Scientist: The target is the mRNA interferase MazF, and these are the two chains.

Target sequence: MPIFKQGDIVRVPFPYTDRDTRQRRPALVVSAGQIGENAALVWVVMITSAENRPSNGDVAIPDYVASGLPAPSVVRPVKIATVESRHVETIGKLSDSTVGVVLTQVRAQIEG

Starting binder sequence: MIIEKKTEIFKIKTKKELRKLLLKAVEELLELKKENPDSSFIITFEIEPDGKDVTVTMDIIREN

Predicted structure:
């Protein structure tokens, strides 16, 4: 039985391309586990390349290799997805201190 | 494989409104999944640079 924890770095389906419908994108689990009826869902914040144009609140991932990522990356708190747990695949973990920074930015978006 | 994408833009006045939309998305996804067990759903919120416009995208994935 898969269990996802806040701070897990995962791949999620992101069928955004015209020709390749099986693309998966990295993301950070920010929910306190799995949510919804029968723990069917997770909230994630999308992760993108550090070479892309910055967005407000982006958080750099200090050791991306240790976190399971193939390239320098940032967590982007302005891009939040709700995804079915069955489609989520764990690839790594983010340090607790970096997770704390991300959660502060997410809270700034939804609580103030 | 068939992919449908639906996009809406919401203008929010408060952060409480954004939180409500996030929670509503959970409820809607669960309801859609119950009604369409062979489909997969992803709901993505993107907060635009103005801090008020939120783009909500739903991707609907049907096998075959």
């Amino acid at each position: 039985m898969p269990i996802f924890k806040q701070g897990d770095i995962v791949r999620v389906p992101f069928p955004y391309t015209d020709r390749d419908t099986r693309q998966r994108r990295p993301a950070l689990v920010v929910s306190a586990g799995q949510i919804g009826e029968n723990a069917a869902l997770v909230w994630v914040v999308m992760i993108t390349s550090a070479e892309n144009r910055p967005s407000n609140g982006d958080v750099a991932i200090p050791d991306y290799v240790a976190s399971g990522l193939p390239a320098p990356s940032v967590v982007r708190p302005v891009k939040i997805a709700t995804v079915e747990s069955r489609h989520v695949e764990t690839i790594g973990k983010l340090s607790d201190s970096t997770v704390g920074v991300v959660l502060t930015q997410v809270r700034a978006q939804i609580e103030g | 494989m068939i992919i449908e994408k639906k996009t809406e833009i919401f203008k929010i006045k408060t952060k409480k409104e954004l939180r409500k939309l996030l929670l509503k998305a959970v409820e809607e996804l669960l309801e859609l999944k119950k009604e369409n067990p062979d489909s997969s759903f992803i709901i993505t919120f993107e907060i635009e640079p103005d801090g008020k416009d939120v783009t909500v995208t739903m991707d609907i994935i049907r096998e075959n």

Colleague: Every structure and every binding effect we discuss is computed, not measured.

Scientist: The starting design is the current lead, then. If Met1→Ala + Phe41→Met went into the binder, would the complex be more or less stable? Met1 is in the N-terminal loop, Phe41 in strand 2.

Colleague: Less stable, by prediction, so the starting design stays the lead. Met1 lies against the target's Thr21 and Arg22, and alanine holds neither steadily. Phe41 gives the target's Glu84 a backbone hydrogen bond; with methionine there, only light contact with Thr82 and Glu84 remains. Lost side-chain bulk at position 1 may contribute, but the pair doesn't show which swap matters more.

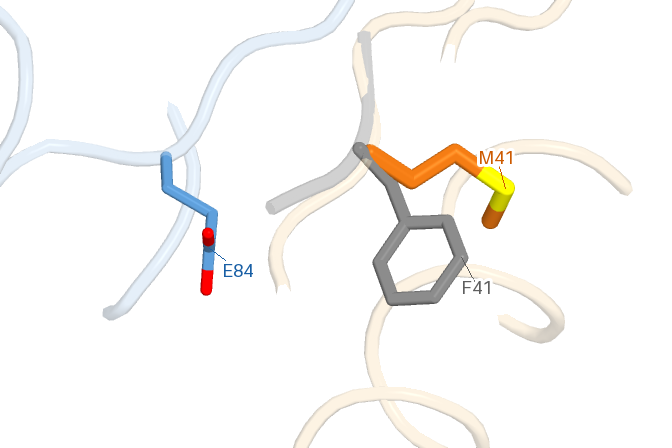
Close-up of Phe41→Met in the binder, old side chain gray and new one orange, with the target's Glu84 in blue. Each close-up shows one of several predicted models, with close polar atoms joined by dashes; some don't hold up in repeat predictions, and the text doesn't count them.

Scientist: What is Arg19→Lys + Asp59→Lys likely to do to binding? Position 19 is in helix 1, position 59 in strand 3.

Colleague: Likely nothing, the model says, and the lead is unchanged. Arg19's side chain hydrogen-bonds to the backbone of the target's Ile110, whereas lysine only brushes that residue. Asp59 touches the target's Pro15, and its lysine replacement has no steady contact. Elsewhere, binder Ser39 gains a backbone hydrogen bond to Arg86, which may help offset the losses.

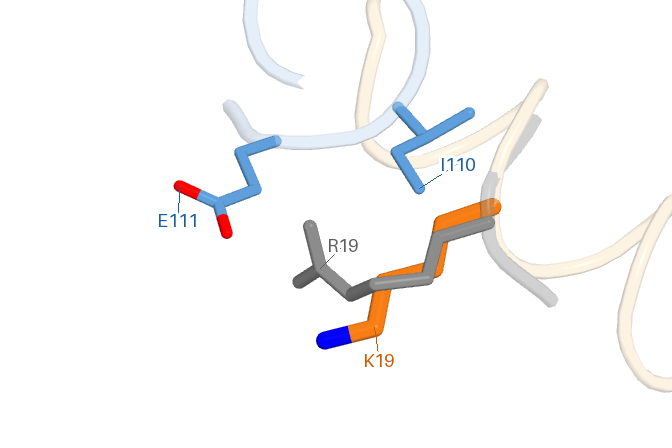
Close-up of Arg19→Lys in the binder, with the target's Ile110 and Glu111.

Scientist: Is Met1→Ala + Ile42→Val likely to be harmful? That is the loop position again, with a strand 2 residue.

Colleague: No, the prediction is neutral, and the starting design remains the lead. Alanine 1 keeps a faint touch on the target's Thr21 and Arg22. Ile42 sits on Pro13 and Pro15; valine, one carbon smaller, makes only light contact with Pro13, Ala81, Thr82 and Val83. Both positions stay nonpolar, perhaps enough for this patch.

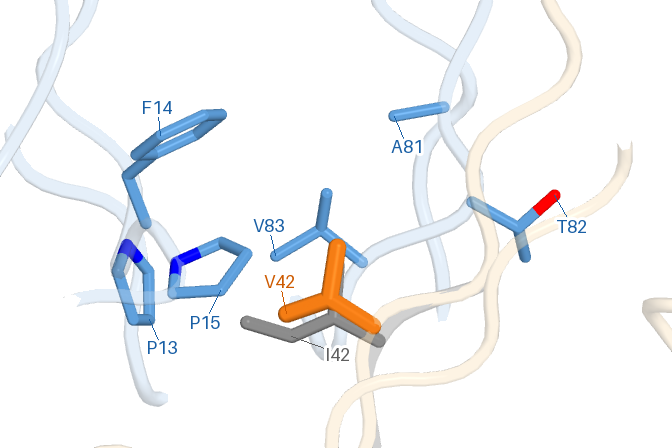
Close-up of Ile42→Val in the binder, with the target's Pro13, Phe14, Pro15, Ala81, Thr82 and Val83.

Scientist: Following Leu22→Ile + Glu63→Pro, how does the binder compare with the current lead? Leu22 is in helix 1, Glu63 near the end of strand 3.

Colleague: It is predicted to bind worse, and isn't carried forward. Leu22 lightly touches the target's Trp43, Ile80 and Ile110, and isoleucine keeps only the touch on Ile110. Position 63 has no steady target contact with either residue. The contact changes are small and don't settle which swap is to blame.

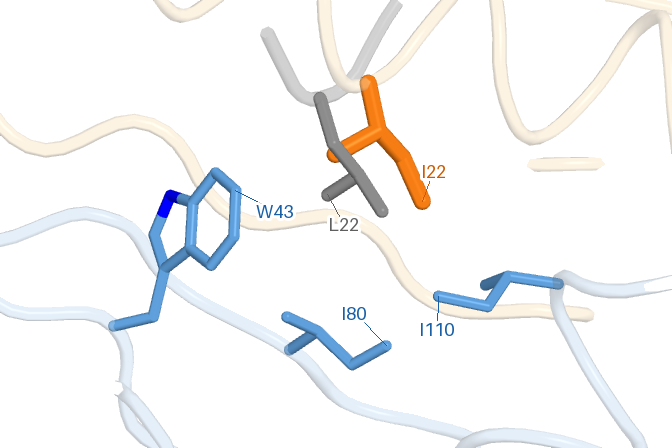
Close-up of Leu22→Ile in the binder, with the target's Trp43, Ile80 and Ile110.

Scientist: Would Leu29→Lys + Glu46→Val make the complex more or less stable? Leu29 is in helix 1, Glu46 in strand 2.

Colleague: Far less stable, by prediction; the lead stands. Leu29 rests on the target's Leu41 and Thr82, while Glu46 has only slight contact with Val78 and Lys79. With both swaps, the model can't place the binder confidently, so there are no new contacts to trust. Putting a charge where leucine met a greasy surface is a plausible cause, though the glutamate changed too.

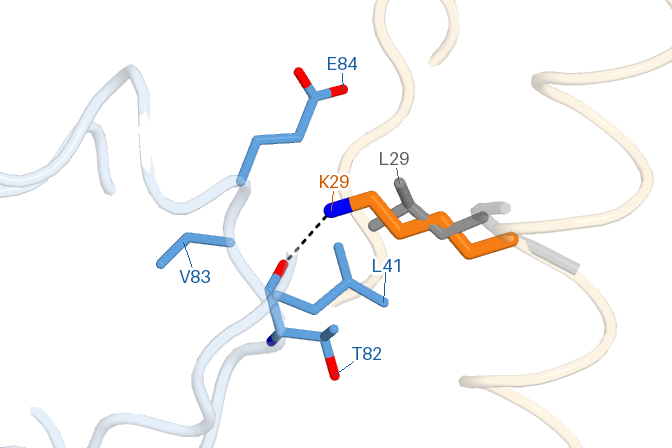
Close-up of Leu29→Lys in the binder, with the target's Leu41, Thr82, Val83 and Glu84.

Scientist: What would Leu18→Trp + Phe45→Trp likely do to binding? One is in helix 1, the other in strand 2.

Colleague: Likely diminish it, so the starting design is kept. That isn't obvious from the two sites: Trp18 keeps the target's Ile110 and adds Ile80, while Trp45 keeps its backbone pairing with Ile80 and adds side-chain contact with Ile80, Ala81 and Thr82. However, binder Met1 and Ile3 lose their hold on Thr21, and Ile3 also leaves Pro15. The larger rings may cost fit elsewhere.

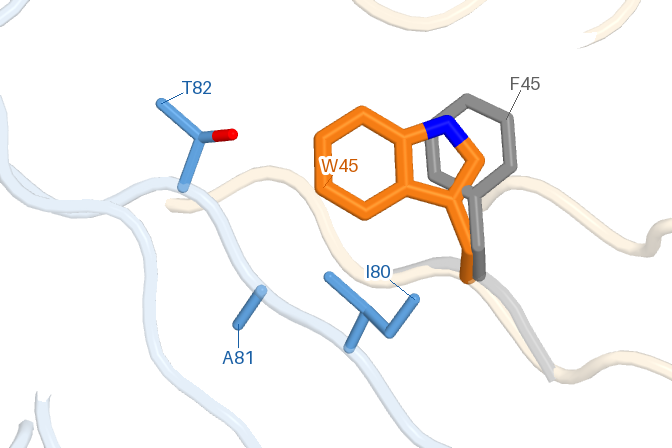
Close-up of Phe45→Trp in the binder, with the target's Ile80, Ala81 and Thr82.

Scientist: Is Ile3→Glu + Phe45→Tyr likely to be harmful? Ile3 is in strand 1.

Colleague: Yes, it is predicted to be harmful, and the lead doesn't move. Ile3 sits against the target's Pro15 and Thr21; glutamate has no steady contact there. Tyr45 keeps the backbone pairing with Ile80, touches Ile80 and Ala81, and adds a hydrogen bond to Thr82. Swapping a greasy side chain for a charged one at position 3 may outweigh that gain, but the two weren't tested apart.

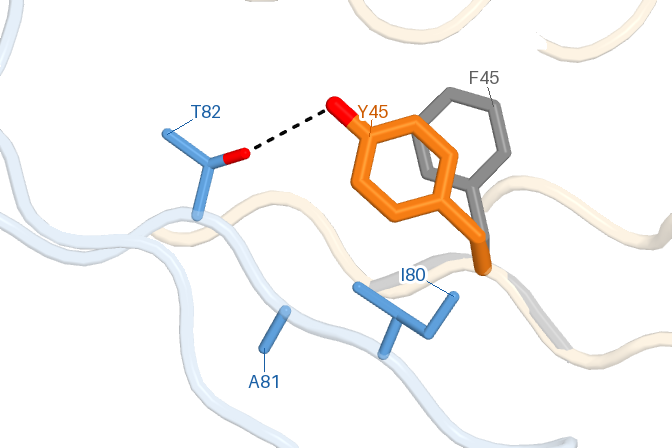
Close-up of Phe45→Tyr in the binder, with the target's Ile80, Ala81 and Thr82.

Scientist: After Leu30→Phe + Asp59→Tyr, how does the binder compare with the current lead? These are in helix 1 and strand 3.

Colleague: Worse, in the model's ranking, so neither swap is kept. Both new rings gain local contact: Phe30 holds the target's Gly36 and Leu41 and adds Glu37, and Tyr59 holds Pro15 and adds Phe14. Meanwhile, binder Met1 and Ile3 lose Thr21, and Val26 loses Leu41. Added size may disturb neighboring contacts.

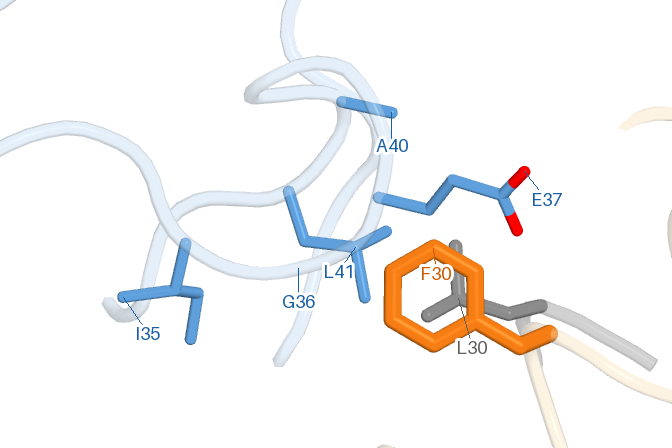
Close-up of Leu30→Phe in the binder, with the target's Ile35, Gly36, Glu37, Ala40 and Leu41.

Scientist: If Lys15→Pro + Glu63→Ile went in, would the complex be more or less stable? Position 15 is in helix 1, position 63 in strand 3.

Colleague: More stable, by prediction, and this pair becomes the current lead. Lys15 hydrogen-bonds to the backbone of the target's Ala108 and touches Gln109 through Gly112. Proline gives up that bond but sits on Arg107, Ile110 and Glu111. Glu63 has no steady contact, while Ile63 reaches Pro13 and Pro15. A greasy side chain beside two prolines is a reasonable source of gain, though the pair can't apportion it.

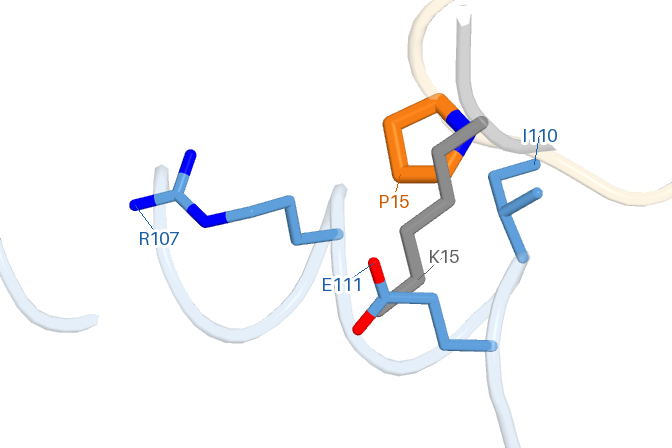
Close-up of Lys15→Pro, the old binder laid onto the new pose, with the target's Arg107, Ile110 and Glu111.

Scientist: On that new lead, what is Thr44→Trp + Phe45→Val likely to do? They are neighbors in strand 2.

Colleague: Likely diminish binding, so the lead keeps Thr44 and Phe45. Thr44 touches only the target's Phe14, whereas Trp44 spreads over seven residues, from Val12 to Ala81, and hydrogen-bonds to Pro13's backbone. Val45 keeps the backbone pairing with Ile80 but loses the side-chain contact. The smaller side chain may cost something there; evidently the many new contacts of Trp44 don't rescue the pair.

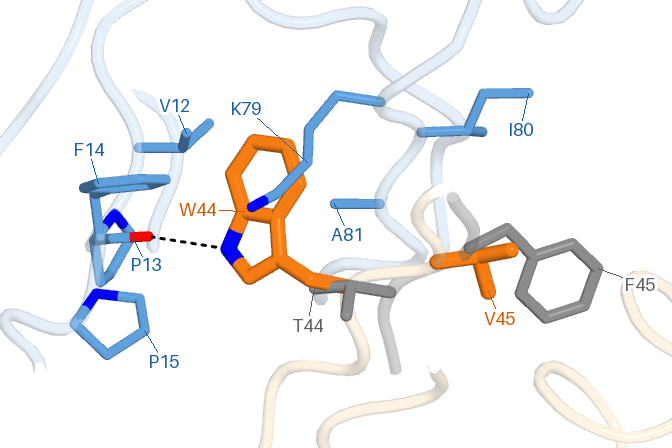
Close-up of Thr44→Trp + Phe45→Val in the binder, with the target's Val12, Pro13, Phe14, Pro15, Lys79, Ile80 and Ala81.

Scientist: Is Lys33→Ile + Ser40→Asn likely to be harmful? Lys33 is in helix 1, Ser40 in strand 2.

Colleague: Yes, with a large predicted loss; the lead stays put. Lys33 forms a salt bridge with the target's Glu84, despite having Arg86 nearby. Isoleucine still touches Glu84 but can't pair with its charge. Asn40 keeps Ser40's contacts, including hydrogen bonds to Arg86 and His87. That makes the lost salt bridge the likelier cause, though not a proven one.

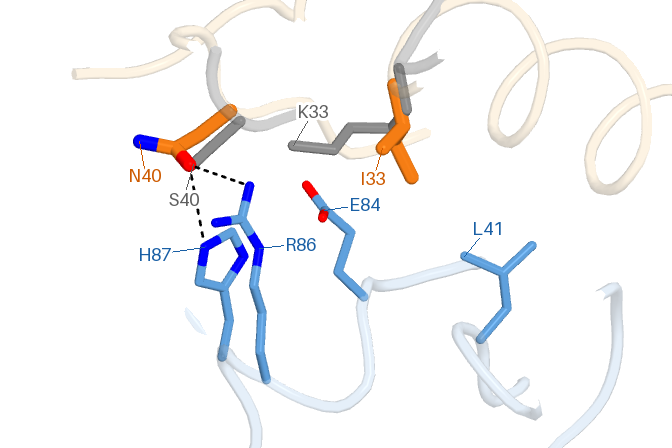
Close-up of Ser40→Asn + Lys33→Ile in the binder, with the target's Leu41, Glu84, Arg86 and His87.

Scientist: Following Leu18→Phe + Phe45→Ile, how does the binder compare with the current lead?

Colleague: It is predicted to bind worse, and the lead is retained. Phe18 holds the target's Ile110 and gains Ile80. Ile45 keeps both the backbone pairing and the side-chain contact with Ile80. The visible losses are elsewhere: binder Ile12 leaves Ile110, and Leu23 leaves Trp43. The contacts at the swapped positions don't explain the drop.

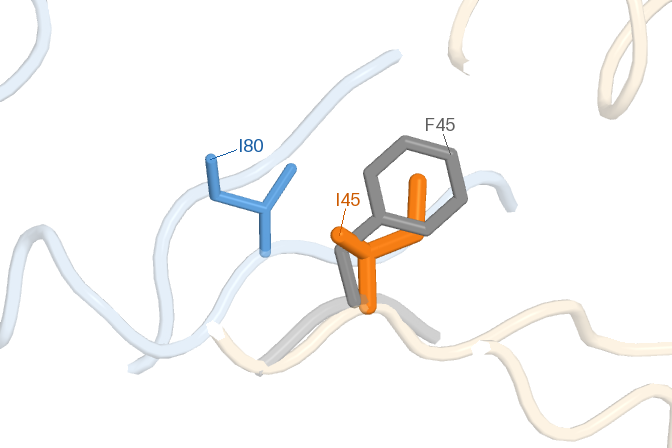
Close-up of Phe45→Ile in the binder, with the target's Ile80.

Scientist: Would Pro15→Lys + Leu30→Glu make the complex more or less stable? The first restores the starting residue at position 15.

Colleague: Less stable, the model predicts, so proline and leucine stay. Lys15 now touches the target's Glu111 and Gly112 but gives up Arg107 and Ile110. Glu30 keeps Leu30's contacts and adds a hydrogen bond to Glu37's backbone, yet it also brings its negative charge close to Glu37's own. That repulsion may hurt, as may the lost contacts at position 15.

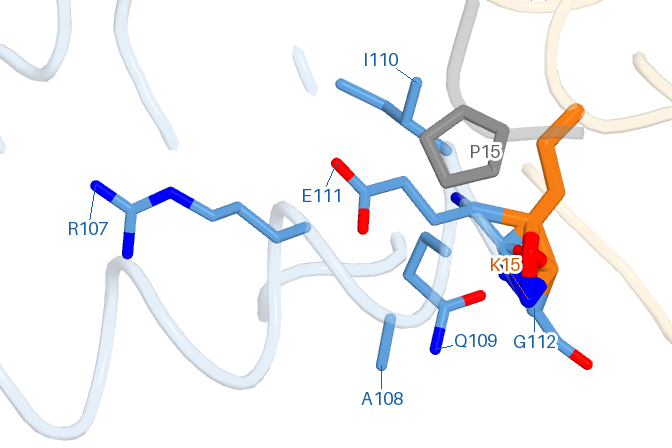
Close-up of Pro15→Lys in the binder, with the target's Arg107, Ala108, Gln109, Ile110, Glu111 and Gly112.

Scientist: What is Leu29→Val + Phe45→Ile likely to do to binding?

Colleague: Likely diminish it, so the lead is unchanged. Leu29 spans the target's Leu41, Thr82 and Glu84, and the shorter valine reaches only Leu41. Ile45 again keeps its contacts with Ile80. The smaller side chain at position 29 is a plausible reason, though position 45 can't be cleared.

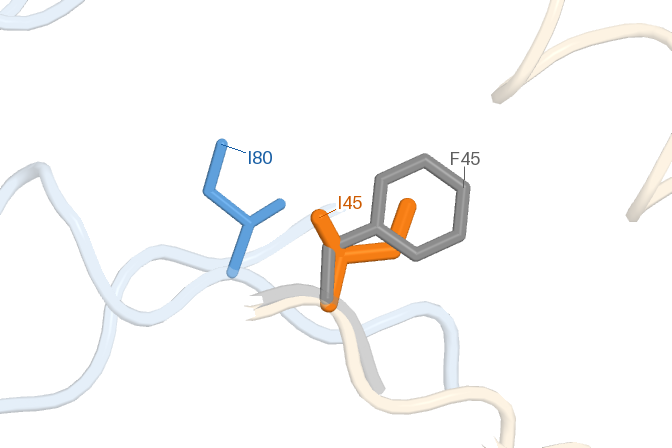
Close-up of Phe45→Ile in the binder, with the target's Ile80.

Scientist: Is Met1→Leu + Leu22→Arg likely to be harmful?

Colleague: Yes, harmful by prediction, and the lead keeps both old residues. Met1 makes a backbone hydrogen bond to the target's Thr21; Leu1 only grazes Arg22. Arg22 of the binder still lies on Trp43, as Leu22 does, but neighboring Leu23 loses that tryptophan. Placing a charge among the helix's greasy contacts may be costly, though the loop changed as well.

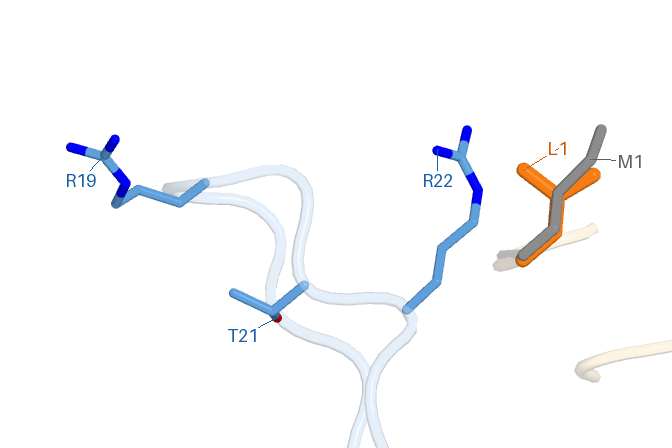
Close-up of Met1→Leu in the binder, with the target's Arg19, Thr21 and Arg22.

Scientist: After Pro49→Asn + Ile61→Met, how does the binder compare with the current lead? They sit in strands 2 and 3.

Colleague: It is predicted to bind better, and it becomes the new lead. Pro49 barely meets the target's Asn56, while Asn49's side chain hydrogen-bonds to the backbone of Gln109. Met61 stays on Pro15, just as Ile61 did. The polar side chain's new bond is the clearest candidate for the gain, but methionine may share in it.

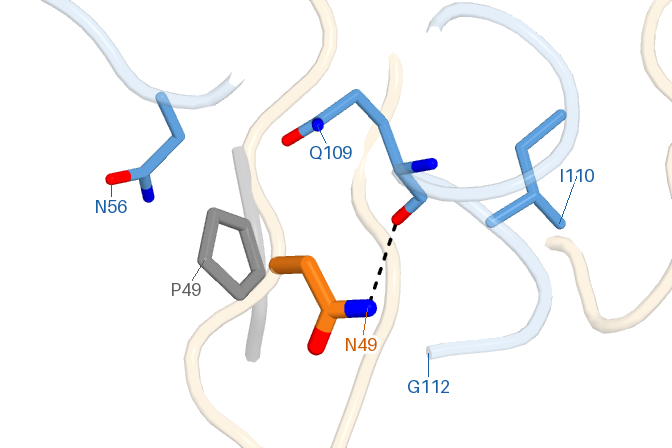
Close-up of Pro49→Asn in the binder, with the target's Asn56, Gln109, Ile110 and Gly112.

Scientist: If Ala25→Ser + Ile43→Val were added, would the complex be more or less stable? Position 25 is in helix 1, position 43 in strand 2.

Colleague: More stable, by prediction, so both swaps join the lead. Ala25 only grazes the target's Thr82, and Ser25 hydrogen-bonds to it. Val43 keeps the backbone pairing with Thr82. The serine's added polarity is the likelier source of the gain, though the swaps came together.

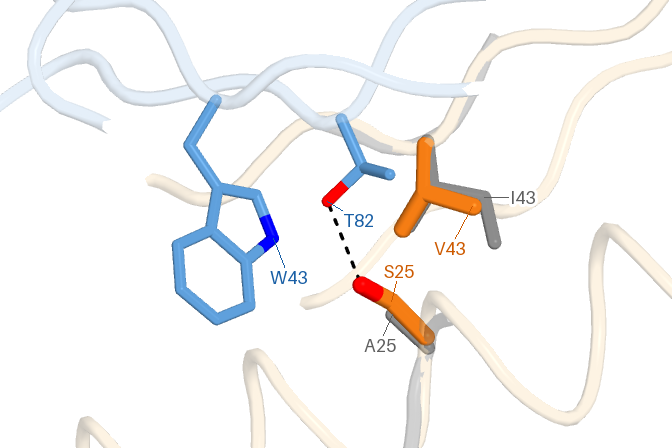
Close-up of Ile43→Val + Ala25→Ser in the binder, with the target's Trp43 and Thr82.

Scientist: What is Met1→Lys + Glu46→Asp likely to do?

Colleague: Likely nothing, by prediction, so the lead keeps Met1 and Glu46. Met1 rests on the target's Thr21; Lys1 only skims Arg19, Asp20 and Thr21. Asp46 gains firmer contact and a salt bridge with Lys79, where Glu46 had a light touch. The loss and the gain may cancel.

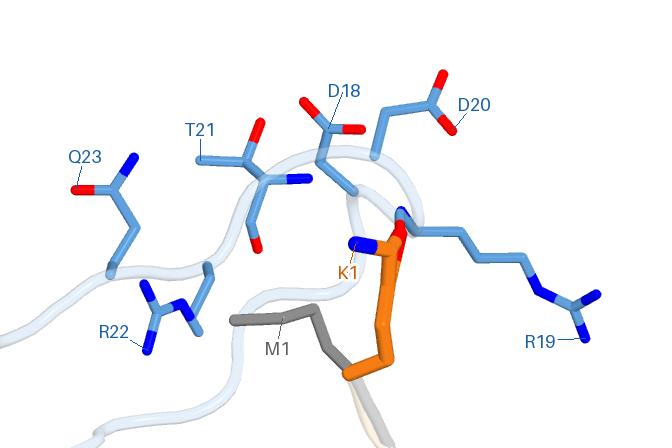
Close-up of Met1→Lys in the binder, with the target's Asp18, Arg19, Asp20, Thr21, Arg22 and Gln23.

Scientist: So which design ends up best overall?

Colleague: The lead from the Ala25→Ser + Ile43→Val round. It also carries Lys15→Pro, Glu63→Ile, Pro49→Asn and Ile61→Met, and is predicted to bind far better than the starting design.

Final binder sequence: MIIEKKTEIFKIKTPKELRKLLLKSVEELLELKKENPDSSFIVTFEIENDGKDVTVTMDIMRIN

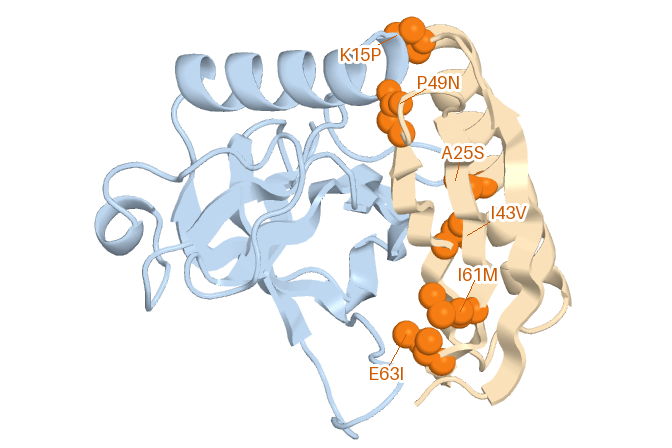
The whole final complex, target pale blue and binder pale orange, with the side chains that differ from the start as orange spheres.

Scientist: What does this target want from a binder?

Colleague: The predictions favor a greasy helix 1 face: Leu18, Leu22, Leu23, Val26, Leu29 and Leu30 against the target's Leu41, Trp43, Thr82 and Ile110. Leucine looks best kept at 18, 22, 29 and 30, since every replacement tried there came in a losing pair, whether charged, aromatic or merely reshaped. At the helix's edge, Lys33 should stay positive to meet Glu84.

Strand 2 pairs its backbone with the target's Val78, Ile80 and Thr82. Phe45 seems worth keeping: tryptophan, tyrosine, valine and isoleucine all came in losing pairs, though never alone. Small polar side chains do well where they find a partner, as Ser25 does with Thr82 and Asn49 with Gln109's backbone. Near Pro13 and Pro15, nonpolar residues such as Ile42, Met61 and Ile63 suit the surface. Pro15 of the binder is favored over lysine in both rounds that compare them, always with a partner swap.

Met1 looks more forgiving, since alanine and lysine there each appeared in a neutral pair. What to avoid is a charge buried among the leucines, the loss of Lys33's charge, and bulk added merely to collect contacts: several swaps gained local contacts and were still predicted to bind worse.